Client: The target is Fas apoptotic inhibitory molecule 1.

Target sequence: MLGGDLVAVWEVALSDGVYRIEFAHGTTTGKRVVTVNGQEVIRKDWMFKLVGKETFMVGNSNTKATINIEAVSGFAYEYTLEMGGKSLQKFIDNRAKTTKTWLLKVDGEDYRVVLEKDTMDVWCNGQKMDTMGEFVDDGTETHFMVGEHECCIKAMSSGKKKSGIVHYLLLDGEKIPATTQ

Starting binder: EAKRLEADRRALFLAYNQAMLKVDDEMTAQDLVEMLVDLVIANGGMDGAEVEEDDDELEFVPEDSSEEEEDVIHFEFEPGVIHVRKLRRPRQ

The two are predicted to dock like this:
């Protein structure tokens, strides 16, 4: 799609999916093209300025993304991505603290389940799930369906100092290990 | 008013989960109560959702055993009320 002008590729995980951001920059024409999962969101075939910023939205949450174009030397450029008003690394680090992700294989199908810890929203393959929350003796349970399978995310306190809260996903009562993606 | 009660239950559920993400060793029971009330309101629950603090429900551990003491914060939930209890247990 972007051909020989492709200068940067980033992958960003959001709750509703993983987004591949590609940037093309024509260092002679000032051309700028941004695609998100293969869809063009910015196209400028000519720009007088060869440096600057391009801002666009990513995902169903309309997360703000900004590509910065900076000159390093004569004809060399540096390209960085900001997400949600933060450096990409800071955005990733914050997301690691505020969400939890599980990858499931059920009946030959792959599912990505994401819990947003502050809202207790559950996403499954880009769909926000209908959930039912319950209080239990040692925490809470969040119940939802993946196909015909019963899923439950348990939020549990250990009851000990410094242990904090832990989250487990059960698929038909069987614990699924978490992932970083 | 079944919709209001469901909204209050949802607000309590969210507030509990949000509070447990923020609890740390230095929070007093009063700090936790204040945080829970603020969180219930922020999540669209009743103003002044009742949170009760109970300090002890078990036999006290003697003061000379503090190095083995575990402070356990226990929550008990009713519609519109969160009970917060600080329990002191002997080491098991």
């Amino acid at each position: 799609m972007l051909g020989g002008d492709l200068v940067a590729v980033w992958e960003v995980a959001l709750s509703d999916g993983v987004y591949r951001i590609e940037f093309a920059h024509g260092t002679t024409t000032g051309k700028r093209v941004v695609t998100v999962n293969g869809q063009e969101v910015i196209r400028k075939d000519w720009m007088f300025k060869l440096v600057g910023k391009e801002t666009f939205m990513v995902g169903n949450s309309n997360t703000k993304a900004t590509i910065n174009i900076e000159a390093v030397s004569g004809f060399a450029y540096e390209y960085t991505l900001e997400m949600g008003g933060k450096s990409l690394q800071k955005f990733i680090d914050n997301r690691a603290k505020t969400t939890k992700t599980w990858l499931l294989k059920v009946d030959g199908e792959d599912y990505r389940v994401v819990l947003e810890k502050d809202t207790m929203d559950v996403w499954c393959n880009g769909q926000k799930m209908d959930t039912m929350g319950e209080f239990v003796d040692d925490g809470t349970e969040t119940h939802f369906m993946v196909g015909e399978h019963e899923c439950c995310i348990k939020a549990m306190s250990s009851g000990k100092k410094k242990s904090g809260i832990v989250h487990y996903l059960l698929l038909d009562g069987e614990k699924i290990p978490a992932t970083t993606q | 008013e079944a919709k209001r009660l469901e909204a209050d239950r949802r607000a309590l559920f969210l507030a509990y989960n949000q509070a447990m993400l923020k609890v740390d060793d230095e929070m007093t029971a009063q700090d936790l109560v204040e945080m829970l009330v603020d969180l219930v309101i922020a999540n669209g629950g009743m103003d002044g959702a009742e949170v009760e603090e109970d300090d002890d429900e078990l036999e006290f551990v003697p003061e000379d055993s503090s190095e083995e003491e575990e402070d356990v914060i226990h929550f008990e939930f009713e519609p519109g009320v969160i009970h917060v209890r600080k329990l002191r247990r002997p080491r098991q």

Consultant: Every structure and change in binding discussed here is a prediction, not a measurement.

Client: What does the binder mutation E6V do?

Consultant: It is expected to help, and this variant becomes the current lead. Position 6, on the first strand, has no stable target contact as glutamate or valine. Elsewhere, binder I82 gains contact with target F135 while binder L21 leaves target I165. Any benefit appears indirect.

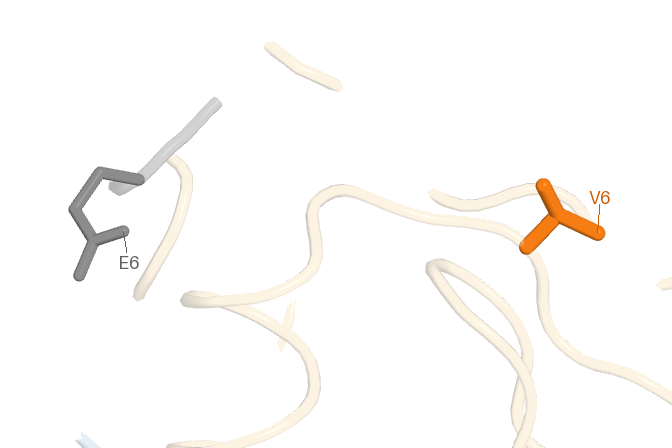
E6V has no target residue near enough to draw; close-ups show old side chains in gray, new ones in orange and target residues in blue. Here and below, any dashes link polar atoms that lie close in one sampled model; the description keeps to bonds found in a majority of the models.

Client: With V6 carried forward, what about F77Y?

Consultant: Predicted affinity falls. F77, on the binder's third strand, rests against target F135. Tyrosine loses that contact, as does binder I82. The added hydroxyl may be unwelcome in this hydrophobic cluster.

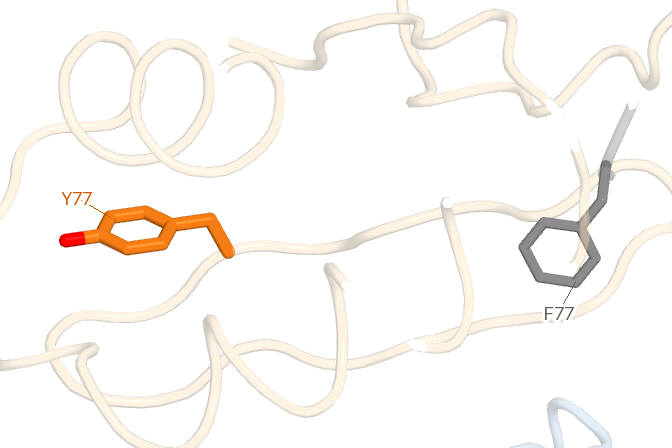
F77Y, with the old binder overlaid on the new pose.

Client: And the pair D71T+F77Y?

Consultant: It is predicted to bind worse than the current lead. Position 71, also on the third strand, makes no lasting target contact either way. Here Y77 does reach target F135, while binder F13 loses target E134. Separation from F135 therefore cannot explain both tyrosine variants.

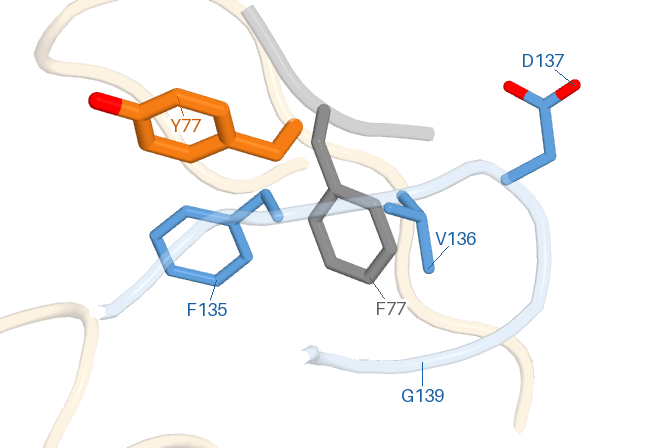
F77Y beside target F135, V136, D137 and G139.

Client: How does Y16N fare, in the first helix?

Consultant: It brings a large predicted loss. Y16 lies against target F135, G139 and T140, and with asparagine the binder has no reliable placement. A short polar side chain probably cannot replace the ring's broad packing surface.

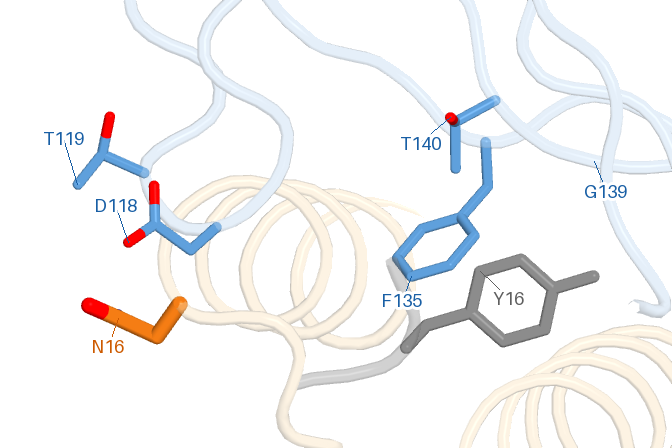
Y16N overlaid on the earlier pose, near target F135, G139 and T140.

Client: What about F13Q+N17Y, on the same helix?

Consultant: Predicted affinity falls sharply. F13 spans target M120, G133, E134, F135 and T140, while N17 hydrogen-bonds to T140. In a shifted pose, Q13 bonds to target T140, T142 and the E141 backbone, and Y17 to target H167, but binder Q18 and L21 lose their contacts. The new hydrogen bonds apparently cannot make up for the original fit.

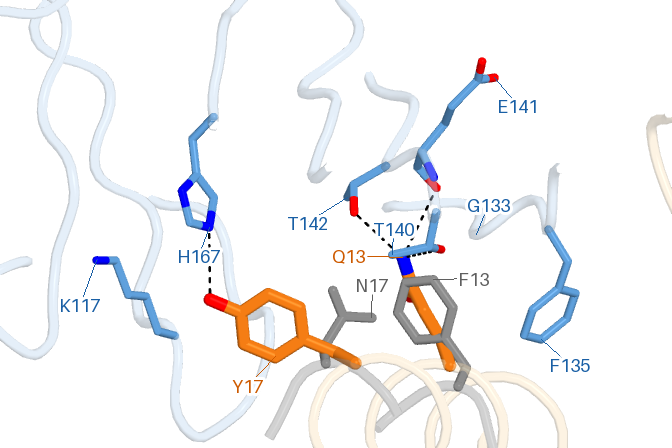
F13Q+N17Y among target K117, F135, T140, E141, T142 and H167.

Client: What happens with L21F+F77Y?

Consultant: That variant is far inferior by the score. In the current lead, L21 on the first helix touches target K117 and F77 touches target F135; the variant cannot be placed with confidence. F77Y alone costs less, suggesting that the bulky ring at 21 adds to the damage.

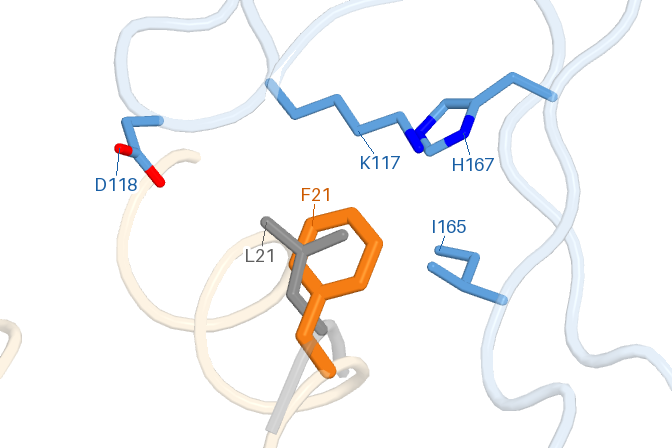
L21F near target K117, D118, I165 and H167.

Client: And D25W+I82Y?

Consultant: It is expected to hurt badly. Binder loop residue D25 meets target K161, and I82, on the fourth strand, meets target F135. No dependable pose emerges with the larger aromatics. Crowding is plausible, but neither mutation can be singled out.

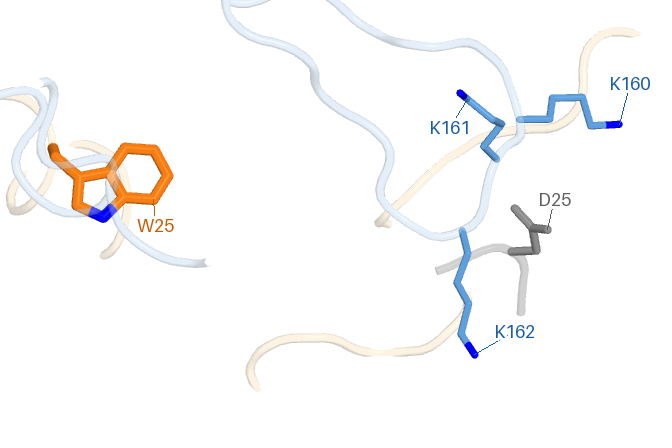
D25W overlaid on the earlier pose, beside target K160, K161 and K162.

Client: What does V23A+D25E do in that loop?

Consultant: The predicted loss is large. Position 23 has no persistent target contact before or after, and E25 still touches target K161. The binder shifts, gaining contacts through L14 and M20, while its F13 loses target E134 and its I82 loses target F135. The loop may help position the binder.

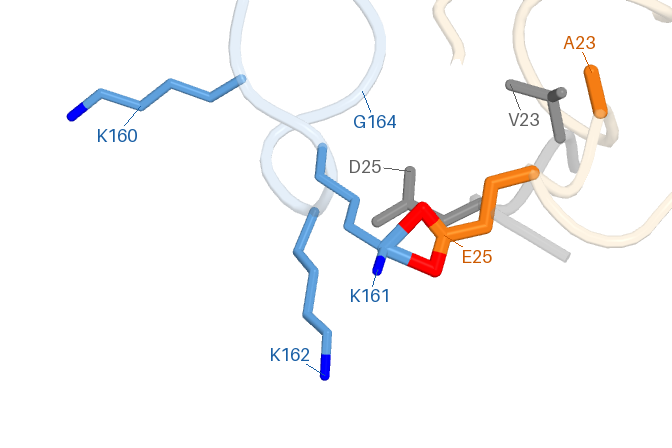
V23A+D25E with target K160, K161, K162 and G164.

Client: How about N17I+L21I?

Consultant: It is predicted to bind much worse, with no trustworthy pose. Isoleucine's side chain cannot make N17's hydrogen bond to target T140, and may fit target K117 differently from L21. Beta-branched residues also suit helices less well, so several causes are possible.

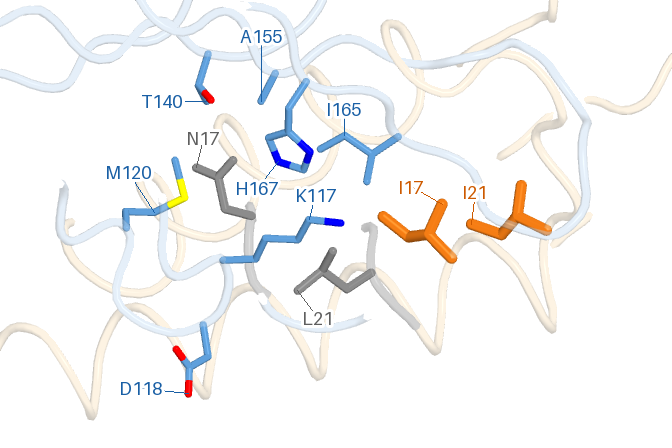
N17I+L21I overlaid on the earlier pose, near target K117, M120 and T140.

Client: And Y16F+L21D?

Consultant: Predicted affinity drops steeply. F16 keeps target F135 and T140 but loses G139. D21 touches target I165 instead of K117, placing a charge beside a hydrophobic side chain. Either change could be costly, despite new hydrogen bonds from binder R9 and R10 to the target backbone.

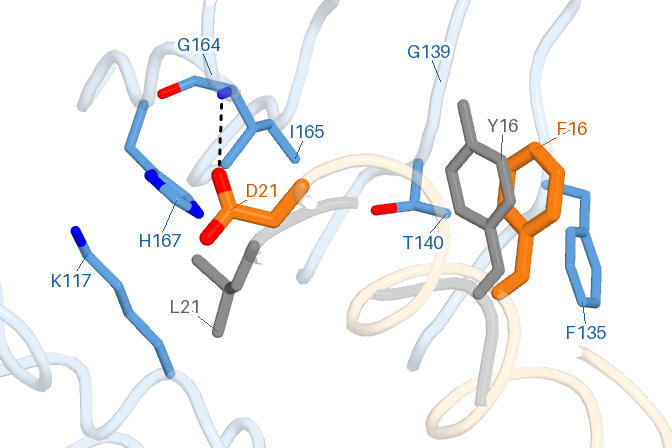
Y16F+L21D with target K117, F135, G139, T140 and I165.

Client: What does F13L do?

Consultant: It is expected to hurt considerably. Leucine retains target G133, E134, F135 and T140 but no longer reaches M120. Binder N17 also trades its hydrogen bond with target T140 for one with the K117 backbone. Hydrophobicity alone seems insufficient at 13; the ring's size and shape probably matter.

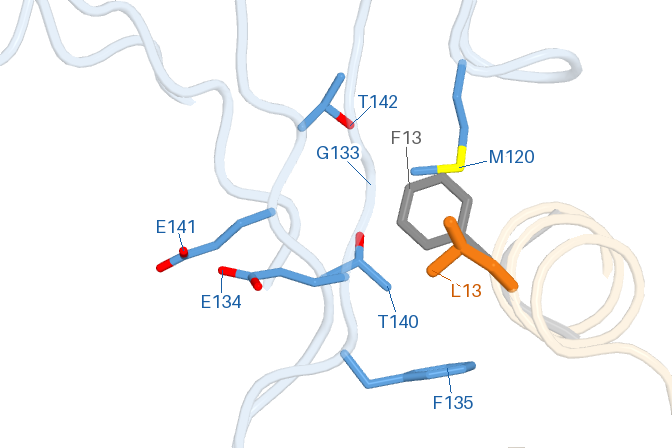
F13L among target M120, G133, E134, F135 and T140.

Client: What about N17Y+D71P?

Consultant: By the score it is far inferior, and its pose is uncertain. N17 fits against target M120 and T140, where tyrosine may be too large. D71 has no stable target contact, but proline could disrupt its strand. These effects cannot be separated here.

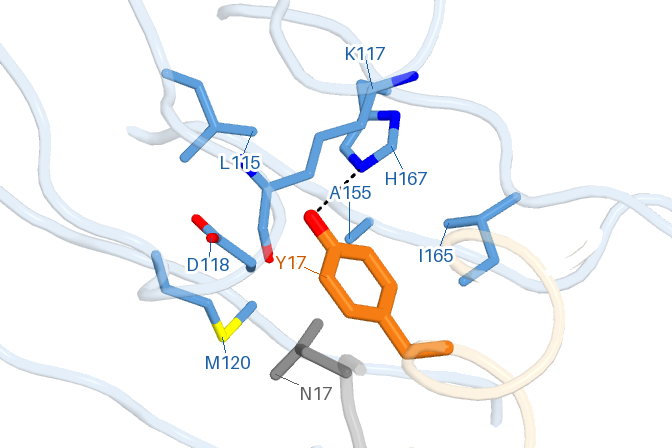
N17Y near target K117, M120, A155, I165 and H167.

Client: How does A19V+L21E compare?

Consultant: It gives a predicted loss. Helix position 19 makes no lasting target contact in either form. E21 keeps contact with target K117, adds a salt bridge to it and reaches target I165. The contacts do not explain the loss, though exposed salt bridges often barely repay the cost of shedding water.

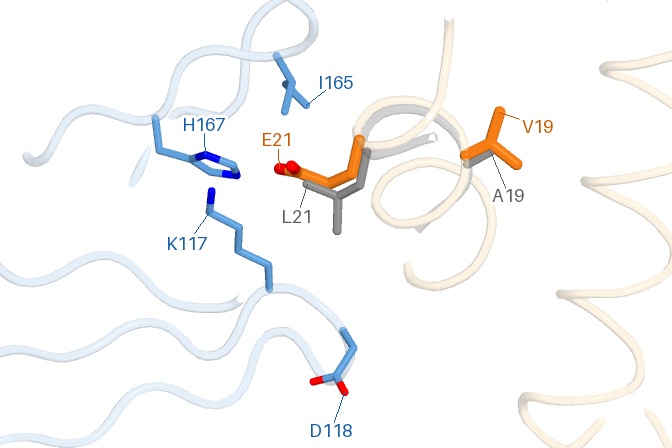
A19V+L21E with target K117, D118, I165 and H167.

Client: And Q18L+D25E?

Consultant: This pair is predicted to bind worse. On the first helix, L18 still touches target D118 but cannot make glutamine's hydrogen bond to its backbone. Position 25 moves from target K161 to K162. The missing bond is a plausible cause, although D25E may contribute.

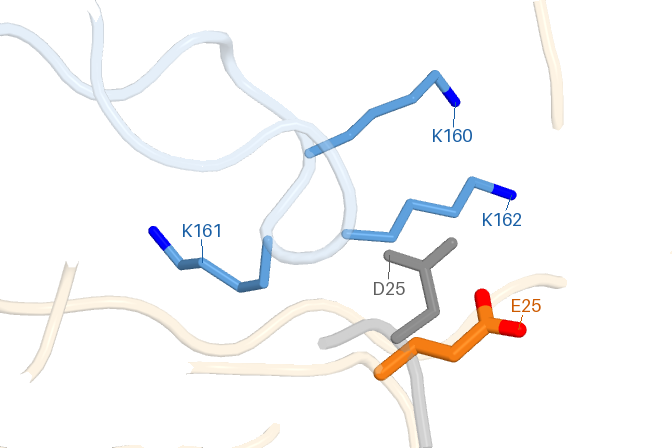
D25E beside target K160, K161 and K162.

Client: What happens with M20R+L21K?

Consultant: Predicted affinity falls a long way. These helix residues normally lie against target I165 and K117 respectively, and the variant finds no convincing placement. Arginine may suit I165 poorly, and the added positive charges could repel K117.

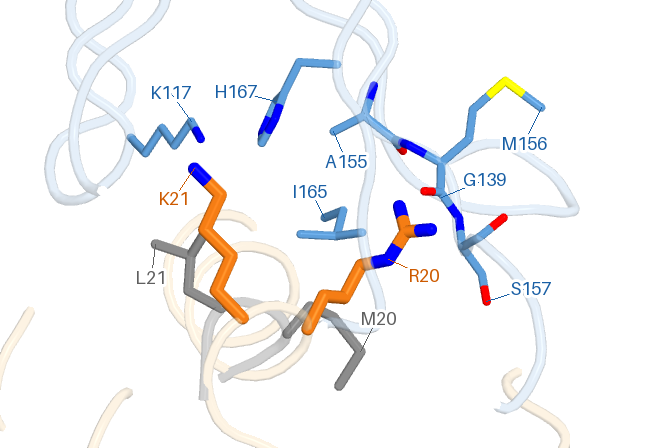
M20R+L21K overlaid on the earlier pose, near target K117, M156 and I165.

Client: What about F13Q alone?

Consultant: It produces a large predicted loss, and the binding geometry becomes unclear. Polar glutamine presumably cannot replace the ring's packing against target M120 and F135. Together with F13L, this points to a need for phenylalanine's broad nonpolar face.

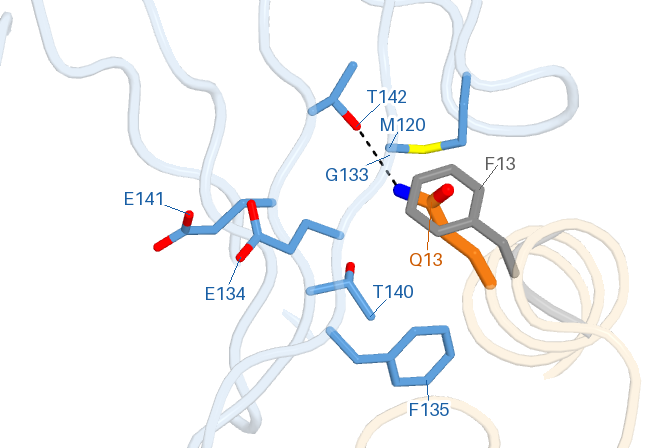
F13Q among target M120, G133, E134, F135 and T140.

Client: And N17H+M35E?

Consultant: It is inferior by the score. H17 preserves the contacts with target M120 and T140, including the hydrogen bond. Position 35, on the second helix, has no stable target contact before or after. The contacts leave this loss unexplained.

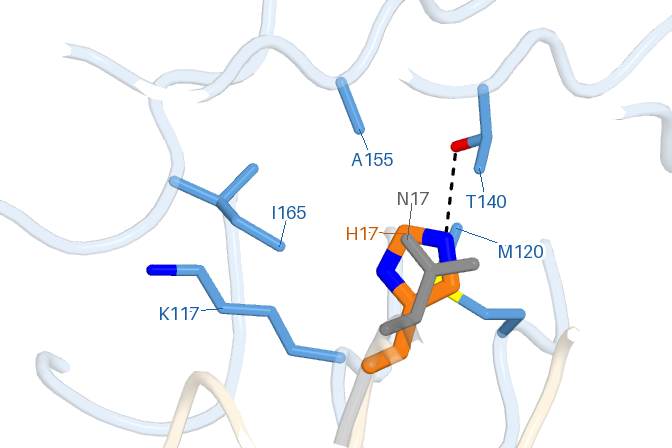
N17H with target K117, M120, T140, A155 and I165.

Client: What does E1Q+D71L do?

Consultant: Predicted affinity rises, and this variant replaces E6V alone as the current lead. Neither the terminal residue nor strand position 71 holds a target contact, before or after. The pose shifts, however, and binder I73, F75 and V84 take over from F77 and I82 against target F135. That repacking may underlie the gain, but neither mutation can take sole credit.

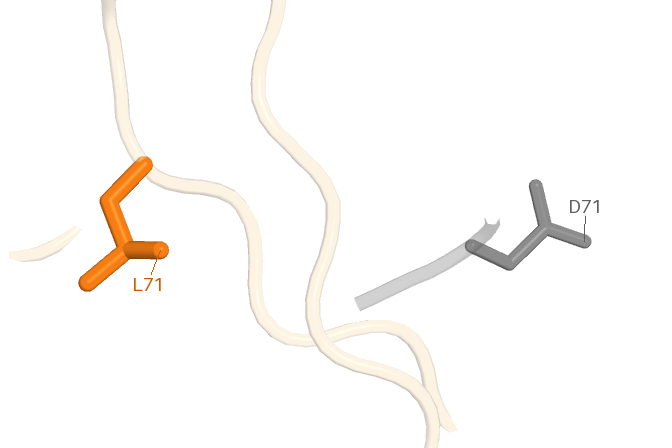
D71L, with the old binder overlaid on the new pose.

Client: Which design comes out best overall?

Consultant: The one carrying E1Q+E6V+D71L. It is predicted to bind far better than the start, with a confidently modelled interface.

Final binder: QAKRLVADRRALFLAYNQAMLKVDDEMTAQDLVEMLVDLVIANGGMDGAEVEEDDDELEFVPEDSSEEEELVIHFEFEPGVIHVRKLRRPRQ

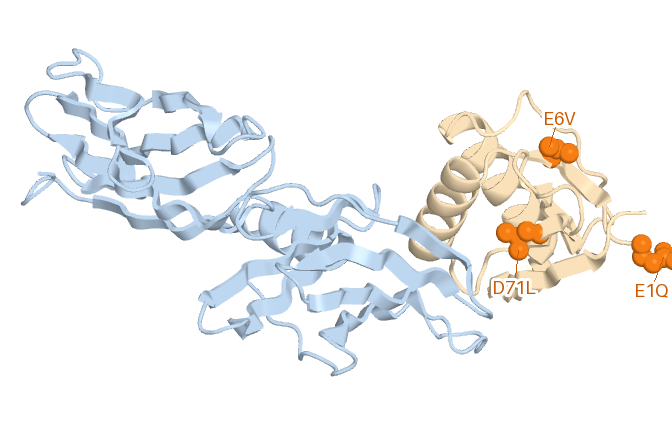
The final complex, with the target pale blue, the binder pale orange and the E1Q+E6V+D71L side chains as orange spheres.

Client: So what does this target want from a binder?

Consultant: The predictions favor a helix presenting aromatic rings to the patch around target M120, F135 and T140. The clearest evidence is for phenylalanine at binder position 13 and tyrosine at 16, flanked by L12 and L14. They also favor keeping N17 and Q18 for hydrogen bonds to target T140 and the D118 backbone, and nonpolar M20 and L21 against target I165 and K117, although those preferences rest on paired mutations.

In the final model, the binder's sheet adds hydrophobic I73, F75 and V84 around target F135. V84 also makes a backbone hydrogen bond with target D138, while binder R85 and K86 form salt bridges with target D137 and E134 respectively.

The predictions discourage smaller, nonaromatic residues at 13 and 16 and tyrosine at 77, and more tentatively bulk at 17 or charge at 20 and 21. The predicted gains come from replacing acidic residues outside the direct interface with neutral ones, leaving the helix's binding face intact.